The target is an HTH marR-type domain-containing protein from Haladaptatus, possibly a single domain of it.

Target sequence: MLPRNSNRTVSLTDVDKEILEILRSGRATQSYIVDETGRSRQYVHNRLGILTAAGYLENIHTKTALYELVGDPLANEENGG

Starting antibody Fv, with heavy chain (HC) and light chain (LC) each numbered sequentially: VH: QVQLQQSGPGLVKPSGTLSLTCAVSGASVSDAYWWSWVRQSPGRGLEWIGGINDEGETHYSPSLKSRVTMSVDQPKNQFSLHLTSVTAADTAVYYCARFDVGSTYWGQGTLVTVSS VL: DIQLTQSPSSLSVSVGDRVTITCRASQAIDDQLAWYQQKPGKAPKLLLYAASFLASGVPSRFSGSGSGTDFTLTISSLQPEDFATYYCQHLDDISFFGGGTKVEIK

Co-folded model of the target and the binder:
């Protein structure tokens, strides 16, 4: 579980943002994310590892490399006000 | 705790085949990783040879791909390198490796000499 | 194919010096660059990945920067154990290494 208002800053690449967008729609495997982003498997693997280390993602089934968004660093909470 | 242990002959005759095996402990070759080979010689430095994944998909260095094959032996938890038609230029220290995010695991290295 | 050009090829330096090593890619590779340290008779050791992130257990005197084509490795204050050869690596589906930079005692 991510800390609320984490002070961790990870410079998000364009691919990171694409990955986050994919995972907002639900869990996805590394292979699916590779296919959807059109980036290389190794590059996606590296980005998933970084986003997981930052606490934004969780690999919930290591055998299939199934990822879930657990803390969206780009989530915009609407000011209700 | 992932450990890579290399085996194979250190002397190969010209025009022969270089064959090396990497035994994996602390992890499974069936896990979704790329299992790689790298070599190092004084004249060329570090050179990536290629990699093989858990599904048998391979990527090879463009300069070596015509002579390289790789395989995985899941029951033995091993992966292997075969390099055909070797010459003195293939004399090098050969490493197996797994490239993870934030970590790289290396075998102990095997000096392979190509000599009559 | 991507060529990685490291410079310089060697350095003569003293303990405490600030060391800067560069790696230039022949085409843009985003941040997909790693740095390794290698001592004689040993396998390379990962120092940095994704251009700027420290690998586990690597001292904070090591830092990396760059994206696109130009990358640097910096050692802020060289220690006796840092005399070694340093390599950059681009790892995608196919991988390439730089030619290395030997850091030697003056």

All structures and binding effects described here, however plausible, are computed predictions and have not been measured.

## Variant 1: LC Q32D/L91A

LC Q32 in CDR-L1 rests against target Y43, and LC L91 in CDR-L3 against its helical neighbor Q42. The paired substitution is predicted to hurt binding, and no reliable complex emerges. Shortening both side chains may remove useful packing, though their effects cannot be separated. The starting design remains the current lead.

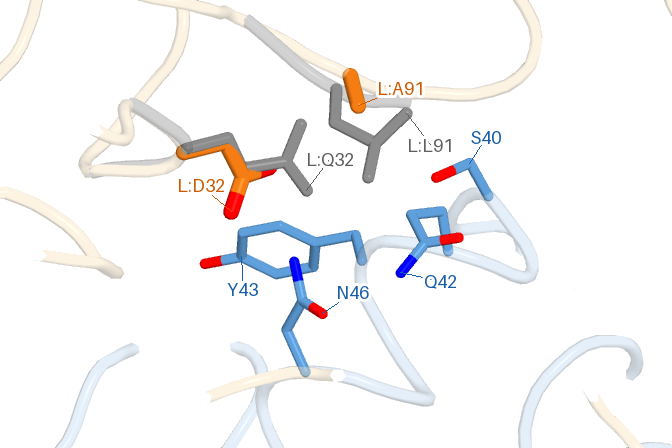
LC Q32D/L91A is laid onto the earlier pose, with old side chains in gray, new ones in orange and target S40, Q42, Y43 and N46 in blue. Each close-up shows one of several predicted models, with close polar atoms joined by dashes; the text follows the consensus of the predictions, so the two can differ.

## Variant 2: LC F53D/D93E

LC F53 in CDR-L2 lies against target I50, while LC D93 in CDR-L3 only grazes target S40, R41 and Q42. Predicted binding deteriorates versus the current lead, and the binder's placement is uncertain. A carboxylate is a poor partner for isoleucine, so LC F53D is a plausible but unproven cause.

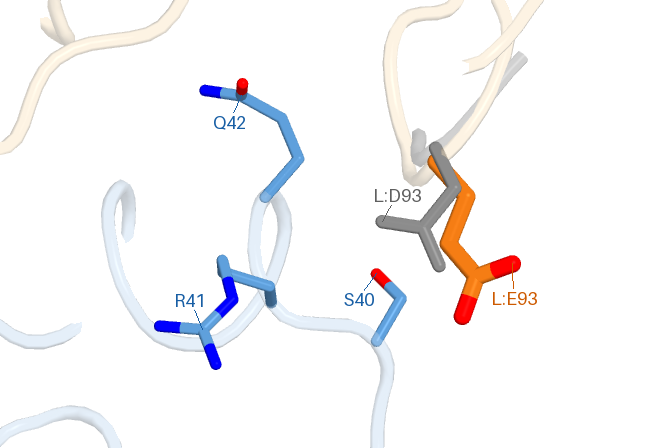
LC D93E is overlaid on the earlier pose near target S40, R41 and Q42.

## Variant 3: HC E57D

HC E57 in CDR-H2 makes only slight contact with target R41. With aspartate there, predicted binding stays put. HC D57 forms a salt bridge with that arginine, but HC Y33 loses its contact with target H45. The gain and loss may cancel, and the substitution is not kept.

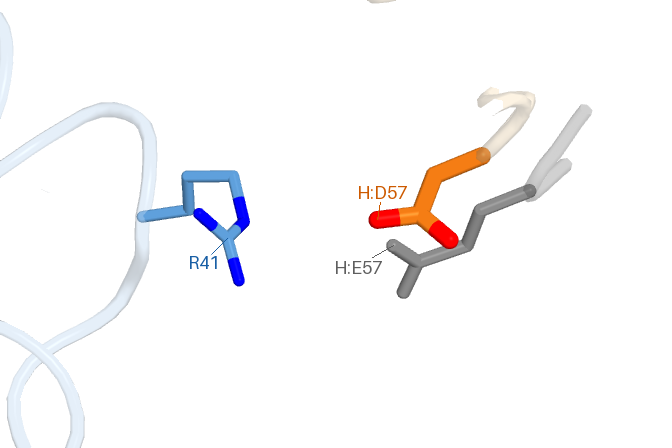
HC E57D is shown with target R41.

## Variant 4: LC L91Y

This substitution puts an aromatic ring in place of the leucine that meets target Q42. It is predicted to hurt binding. The model finds no dependable pose, so there are no new contacts to explain the loss.

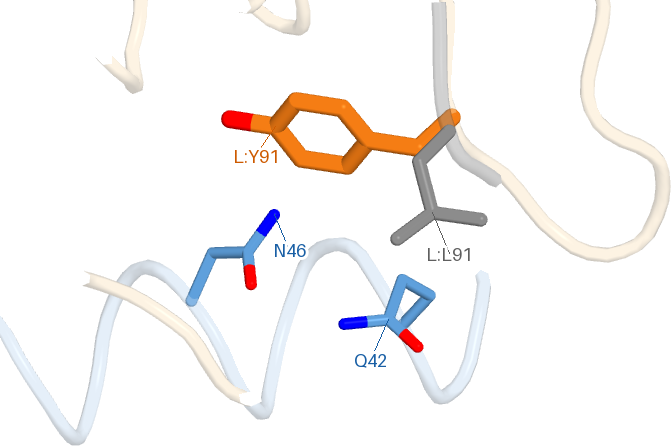
LC L91Y is superimposed on the earlier pose beside target Q42 and N46.

## Variant 5: HC A32G with LC A50N/L91D/D93Y

Three of the old residues sit at the margins: HC A32 brushes target K63, LC A50 target R47 and I50, and LC D93 target S40 to Q42. LC L91 lies more firmly against target Q42. Modelled binding falls below that of the current lead, with no well-defined complex. Burying a charge at LC 91 could be costly, but any of the four substitutions may contribute.

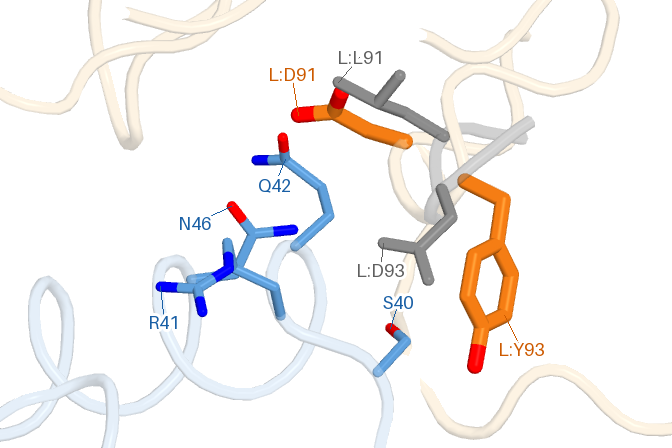
LC L91D/D93Y is laid onto the earlier pose with target S40, R41, Q42 and N46.

## Variant 6: HC Y33F with LC D30N/D31S/D93E

HC Y33 leans on target H45, and LC D93 skims target S40 to Q42. In CDR-L1, LC D30 and D31 form salt bridges with target R39 and R47, respectively. Predicted binding goes down, and the pose is unresolved. Neutralizing both aspartates removes the charge pairing with these arginines, a likely cost that this variant does not isolate.

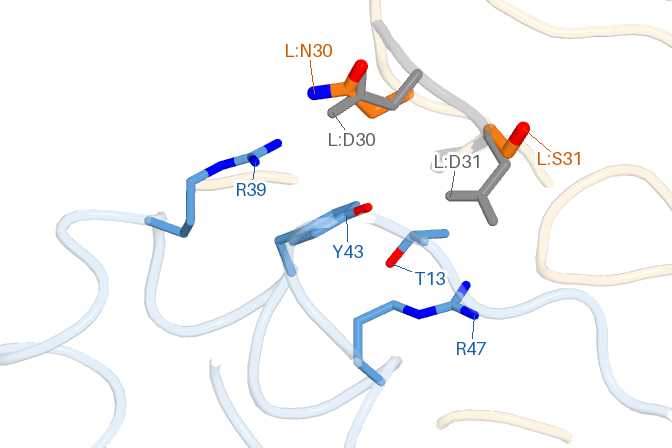
LC D30N/D31S is overlaid on the earlier pose near target T13, R39, Y43 and R47.

## Variant 7: HC E55R with LC D30L/Q32F/L91Y

HC E55 in CDR-H2 has no consistent partner. LC D30 pairs with target R39, while LC Q32 and L91 contact target Y43 and Q42. The combination is predicted to hurt binding and yields no trustworthy pose. It makes the binder more positive against an arginine-rich surface and adds bulky rings, either of which may be unwelcome.

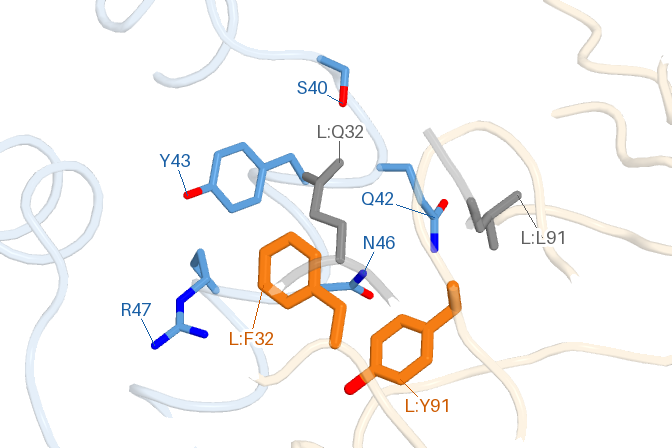
LC Q32F/L91Y is shown with target S40, Q42, Y43, N46 and R47.

## Variant 8: LC Q32L

Here the polar glutamine against target Y43 becomes a nonpolar residue of similar size. Predicted binding improves greatly, and this variant becomes the current lead.

LC L32 nestles against both target Y43 and N46. Nearby, LC D30 gains a hydrogen bond to target Y43, and LC D92 gains one to its backbone. LC F53 moves from target I50 to A53, while LC Y49 loses target I50 and HC V101 loses target H45. Leucine probably covers the tyrosine ring without the cost of burying an amide, letting the surrounding loops settle against the helix.

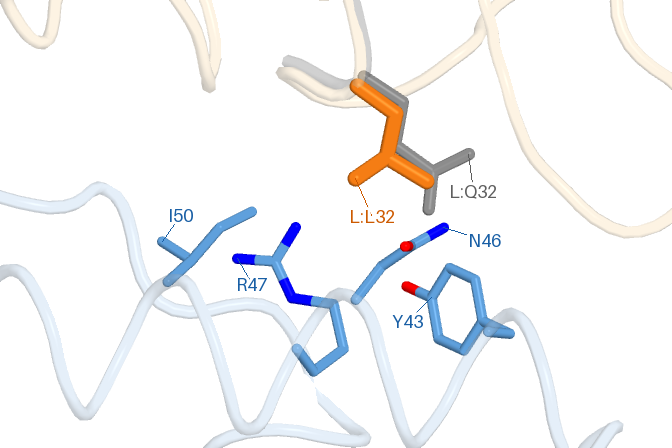
LC Q32L is shown with target Y43, N46, R47 and I50, with the old binder laid onto the new pose.

## Variant 9: LC L32Y/S52R

LC L32 touches target Y43 and N46, and the backbone of LC S52 in CDR-L2 hydrogen-bonds to R8 in the target's N-terminal loop. Predicted binding goes down sharply, with no credible complex. Tyrosine may be too large for the leucine's site, and the new arginine may repel target R8.

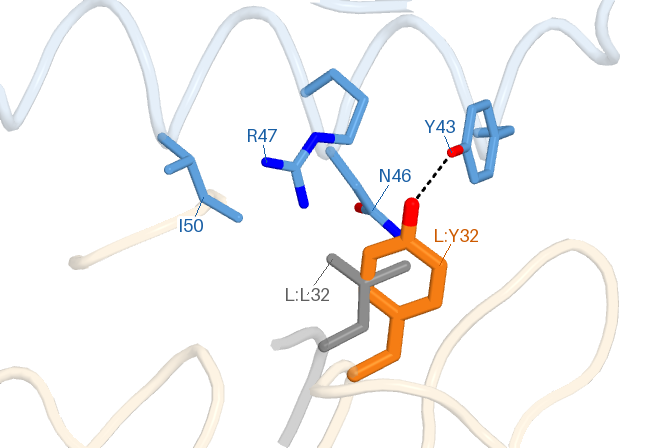
LC L32Y is shown among target Y43, N46, R47 and I50.

## Variant 10: LC L32T

The leucine spanning target Y43 and N46 is replaced by a smaller, partly polar residue. This is predicted to hurt binding severely. LC T32 reaches only target Y43, and the pose shifts: LC F53 returns from target A53 to I50, LC D92 no longer lies against target Y43, and LC D93 loses a hydrogen bond to target S40. Threonine appears too short to fill the site.

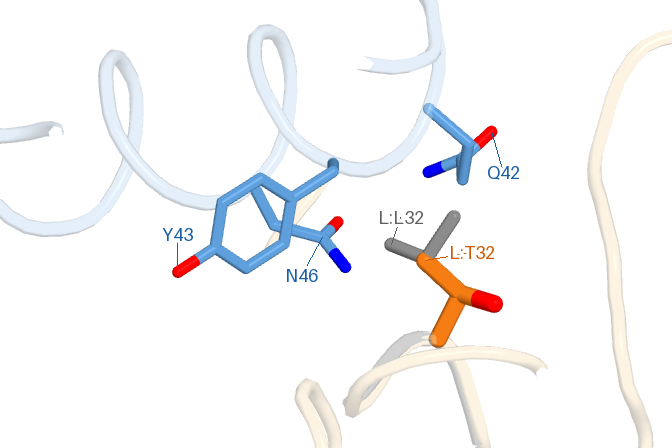
LC L32T is shown with target Q42, Y43 and N46, with the old binder laid onto the new pose.

## Variant 11: LC L32F

The same leucine, between target Y43 and N46, now becomes a larger hydrophobic residue. Predicted binding deteriorates steeply versus the current lead. LC F32 touches target Y43, N46 and R47, but LC D92 loses its packing and hydrogen bond with target Y43, and HC E57 loses a salt bridge to target R41. The ring reaches more of the target yet seems to disturb the surrounding fit, suggesting that shape matters as well as hydrophobicity.

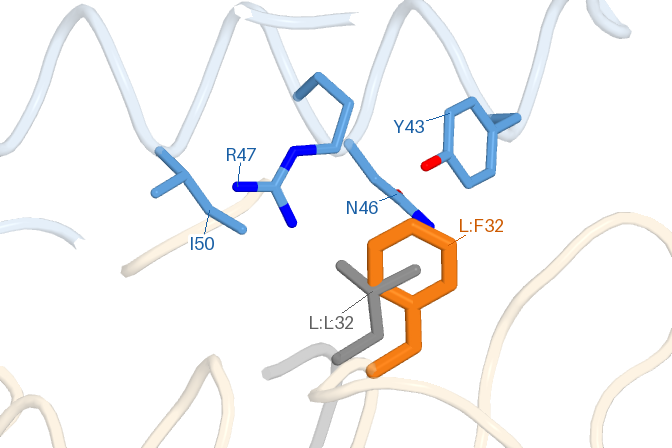
LC L32F is shown with target Y43, N46, R47 and I50.

## Variant 12: HC A32Q/W34Y

Both positions are in CDR-H1. In the current lead, HC A32 just reaches target H45, and HC W34 hydrogen-bonds to target Q42. Predicted binding goes up, and both substitutions are carried forward.

HC Q32 hydrogen-bonds to target Q30, R41 and the backbone of T64, and meets A65 in a target strand. HC Y34 rests against target Q42. HC E55 settles against target R41 as HC E57 loses its salt bridge there. Glutamine plausibly reaches polar groups that alanine cannot, although the gain belongs to the pair.

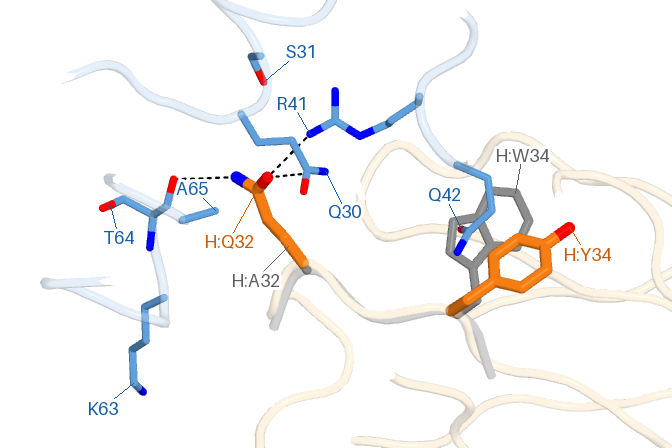
HC A32Q/W34Y is shown with target Q30, S31, R41, Q42, K63, T64 and A65.

## Variant 13: HC D31W

HC D31 in CDR-H1 lightly touches target K63. Tryptophan is predicted neither to help nor to hurt binding. Its ring lies across target T62 and K63, but the added surface may only compensate for losing an acid near the lysine. The current lead is unchanged.

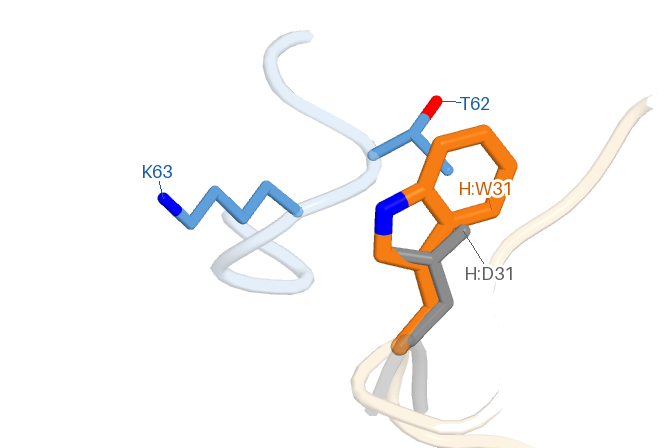
HC D31W is shown beside target T62 and K63.

## Variant 14: HC E55Y with LC D30E/L54E/D92S

HC E55 lies along target R41 and forms a salt bridge with it. LC D30 hydrogen-bonds to target Y43, LC L54 in CDR-L2 grazes target R8, and LC D92 contacts target Y43 and hydrogen-bonds to its backbone. Predicted binding improves over the current lead, and all four substitutions are kept.

HC Y55 still lies along target R41 and hydrogen-bonds to it and to target S31. LC E30 keeps the hydrogen bond to target Y43, presses against that residue and adds a salt bridge to target R47. LC E54 forms salt bridges with target R4 and R8, while LC S92 retains only faint contacts. HC Q32 trades its bonds to target Q30 and R41 for one to the target K63 backbone, and LC L32 loses target N46. Better charge pairing with the arginines is a reasonable explanation, but no single substitution can be credited.

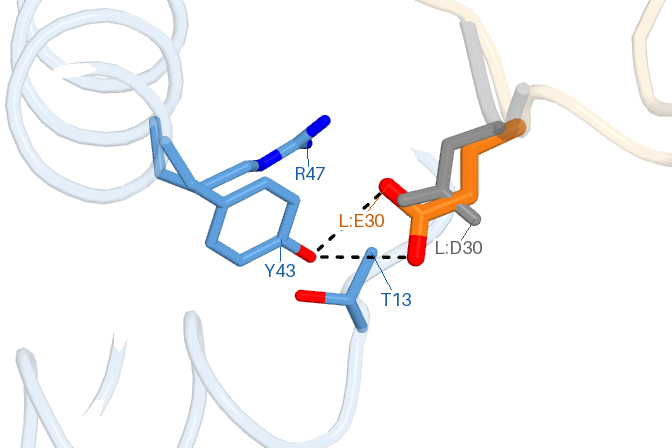
LC D30E is shown with target T13, Y43 and R47.

## Variant 15: LC L91Y

In the current lead, LC L91 hydrogen-bonds to target N46 through its backbone. With tyrosine, predicted binding stays put, and leucine is retained. LC Y91 sits against target N46. The same substitution was unfavorable in the starting design, so its effect appears to depend on the surrounding interface.

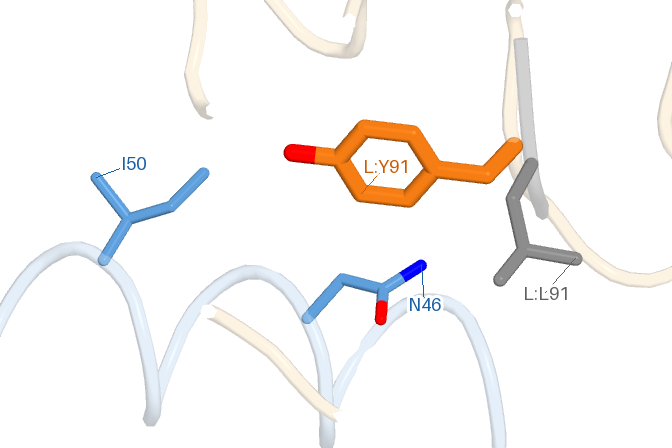
LC L91Y is shown near target N46 and I50.

## Variant 16: HC E57T/D100N with LC L32I/D93E

HC E57 brushes target R41, and HC D100 in CDR-H3 hydrogen-bonds to target H45. LC L32 covers target Y43, and LC D93 hydrogen-bonds to target S40. Together the substitutions are predicted to hurt binding badly.

HC N100 and LC E93 preserve those hydrogen bonds, with LC E93 also meeting target Q42, while HC T57 has no lasting contact. LC I32 touches target N46 instead of Y43. Both LC E30 and D31 lose their salt bridges to target R47, though LC E30 gains a backbone hydrogen bond to it. Isoleucine, β-branched like threonine, may unsettle CDR-L1, but the removal of two HC acids could also matter.

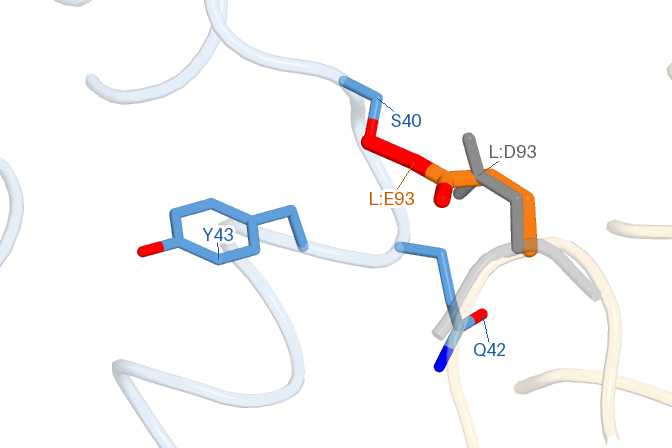
LC D93E is shown with target S40, Q42 and Y43.

## Variant 17: HC G56E with LC L91Y

HC G56 in CDR-H2 makes no sustained target contact, and the LC L91 backbone bonds to target N46. Predicted binding holds steady versus the current lead, so neither substitution is adopted. HC E56 finds no partner, and LC Y91 again lies against target N46. LC F53 gains target I50, while LC S52 loses its bond to target R8. An extra acid seems to offer little without a basic residue in reach.

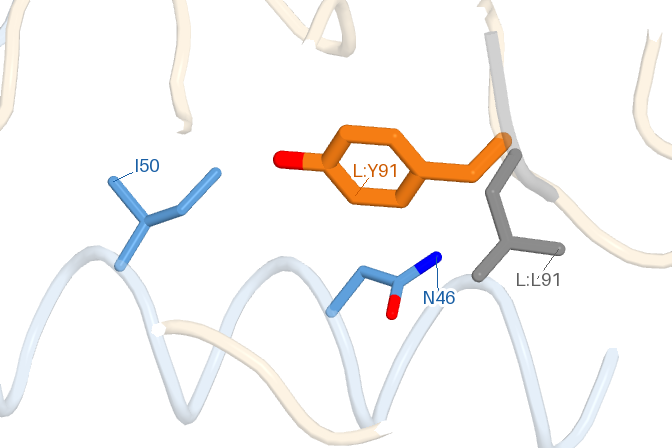
LC L91Y is shown alongside target N46 and I50.

## The resulting design

Variant 14 is the best design overall, carrying HC A32Q/W34Y/E55Y and LC D30E/Q32L/L54E/D92S. Its predicted binding is far better than that of the starting design, and its interface is modelled with confidence.

Sequence: VH: QVQLQQSGPGLVKPSGTLSLTCAVSGASVSDQYYWSWVRQSPGRGLEWIGGINDYGETHYSPSLKSRVTMSVDQPKNQFSLHLTSVTAADTAVYYCARFDVGSTYWGQGTLVTVSS VL: DIQLTQSPSSLSVSVGDRVTITCRASQAIEDLLAWYQQKPGKAPKLLLYAASFEASGVPSRFSGSGSGTDFTLTISSLQPEDFATYYCQHLSDISFFGGGTKVEIK

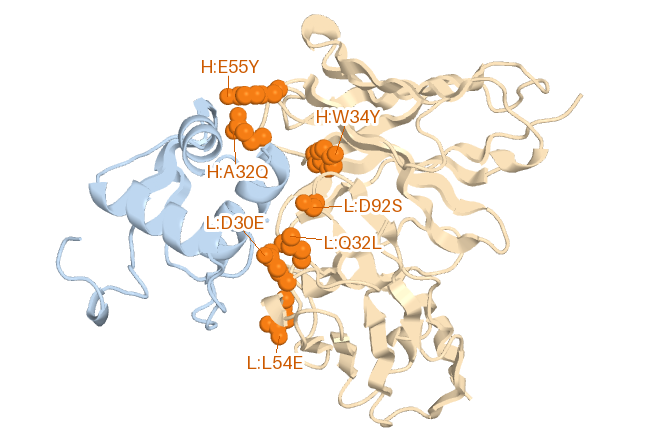
The whole complex shows the target in pale blue, the binder in pale orange and side chains that differ from the start as orange spheres.

## What this target wants

The predictions favor a binder built around the target helix running from R41 to A54. The clearest preference is leucine at LC 32, against target Y43. Glutamine, threonine and phenylalanine each fare far worse there, and aspartate, tyrosine and isoleucine appear only in unfavorable combinations. Further along the helix, the modelled interface uses nonpolar and aromatic side chains: HC V101 and LC A50 against target I50, and LC Y49 and F53 against target A53.

Around this core, the predictions favor acids that reach the target's arginines: LC E30 and D31 for R47, LC E54 for R4 and R8, and HC D54 for R41. Polar side chains complete the interface, with HC Q32 at the target K63 backbone, HC Y34 at target Q42, HC Y55 at target S31 and R41, HC D100 at target H45 and LC D93 at target S40. These preferences are less certain, because they rest on grouped substitutions or on contacts alone.

The predictions argue against rings or β-branched residues at LC 32 and, more tentatively, against neutralizing the CDR-L1 acids or adding arginines near this basic surface. Extra bulk or charge at HC 31, HC 56 or LC 91 brings no predicted gain, even where it adds contact.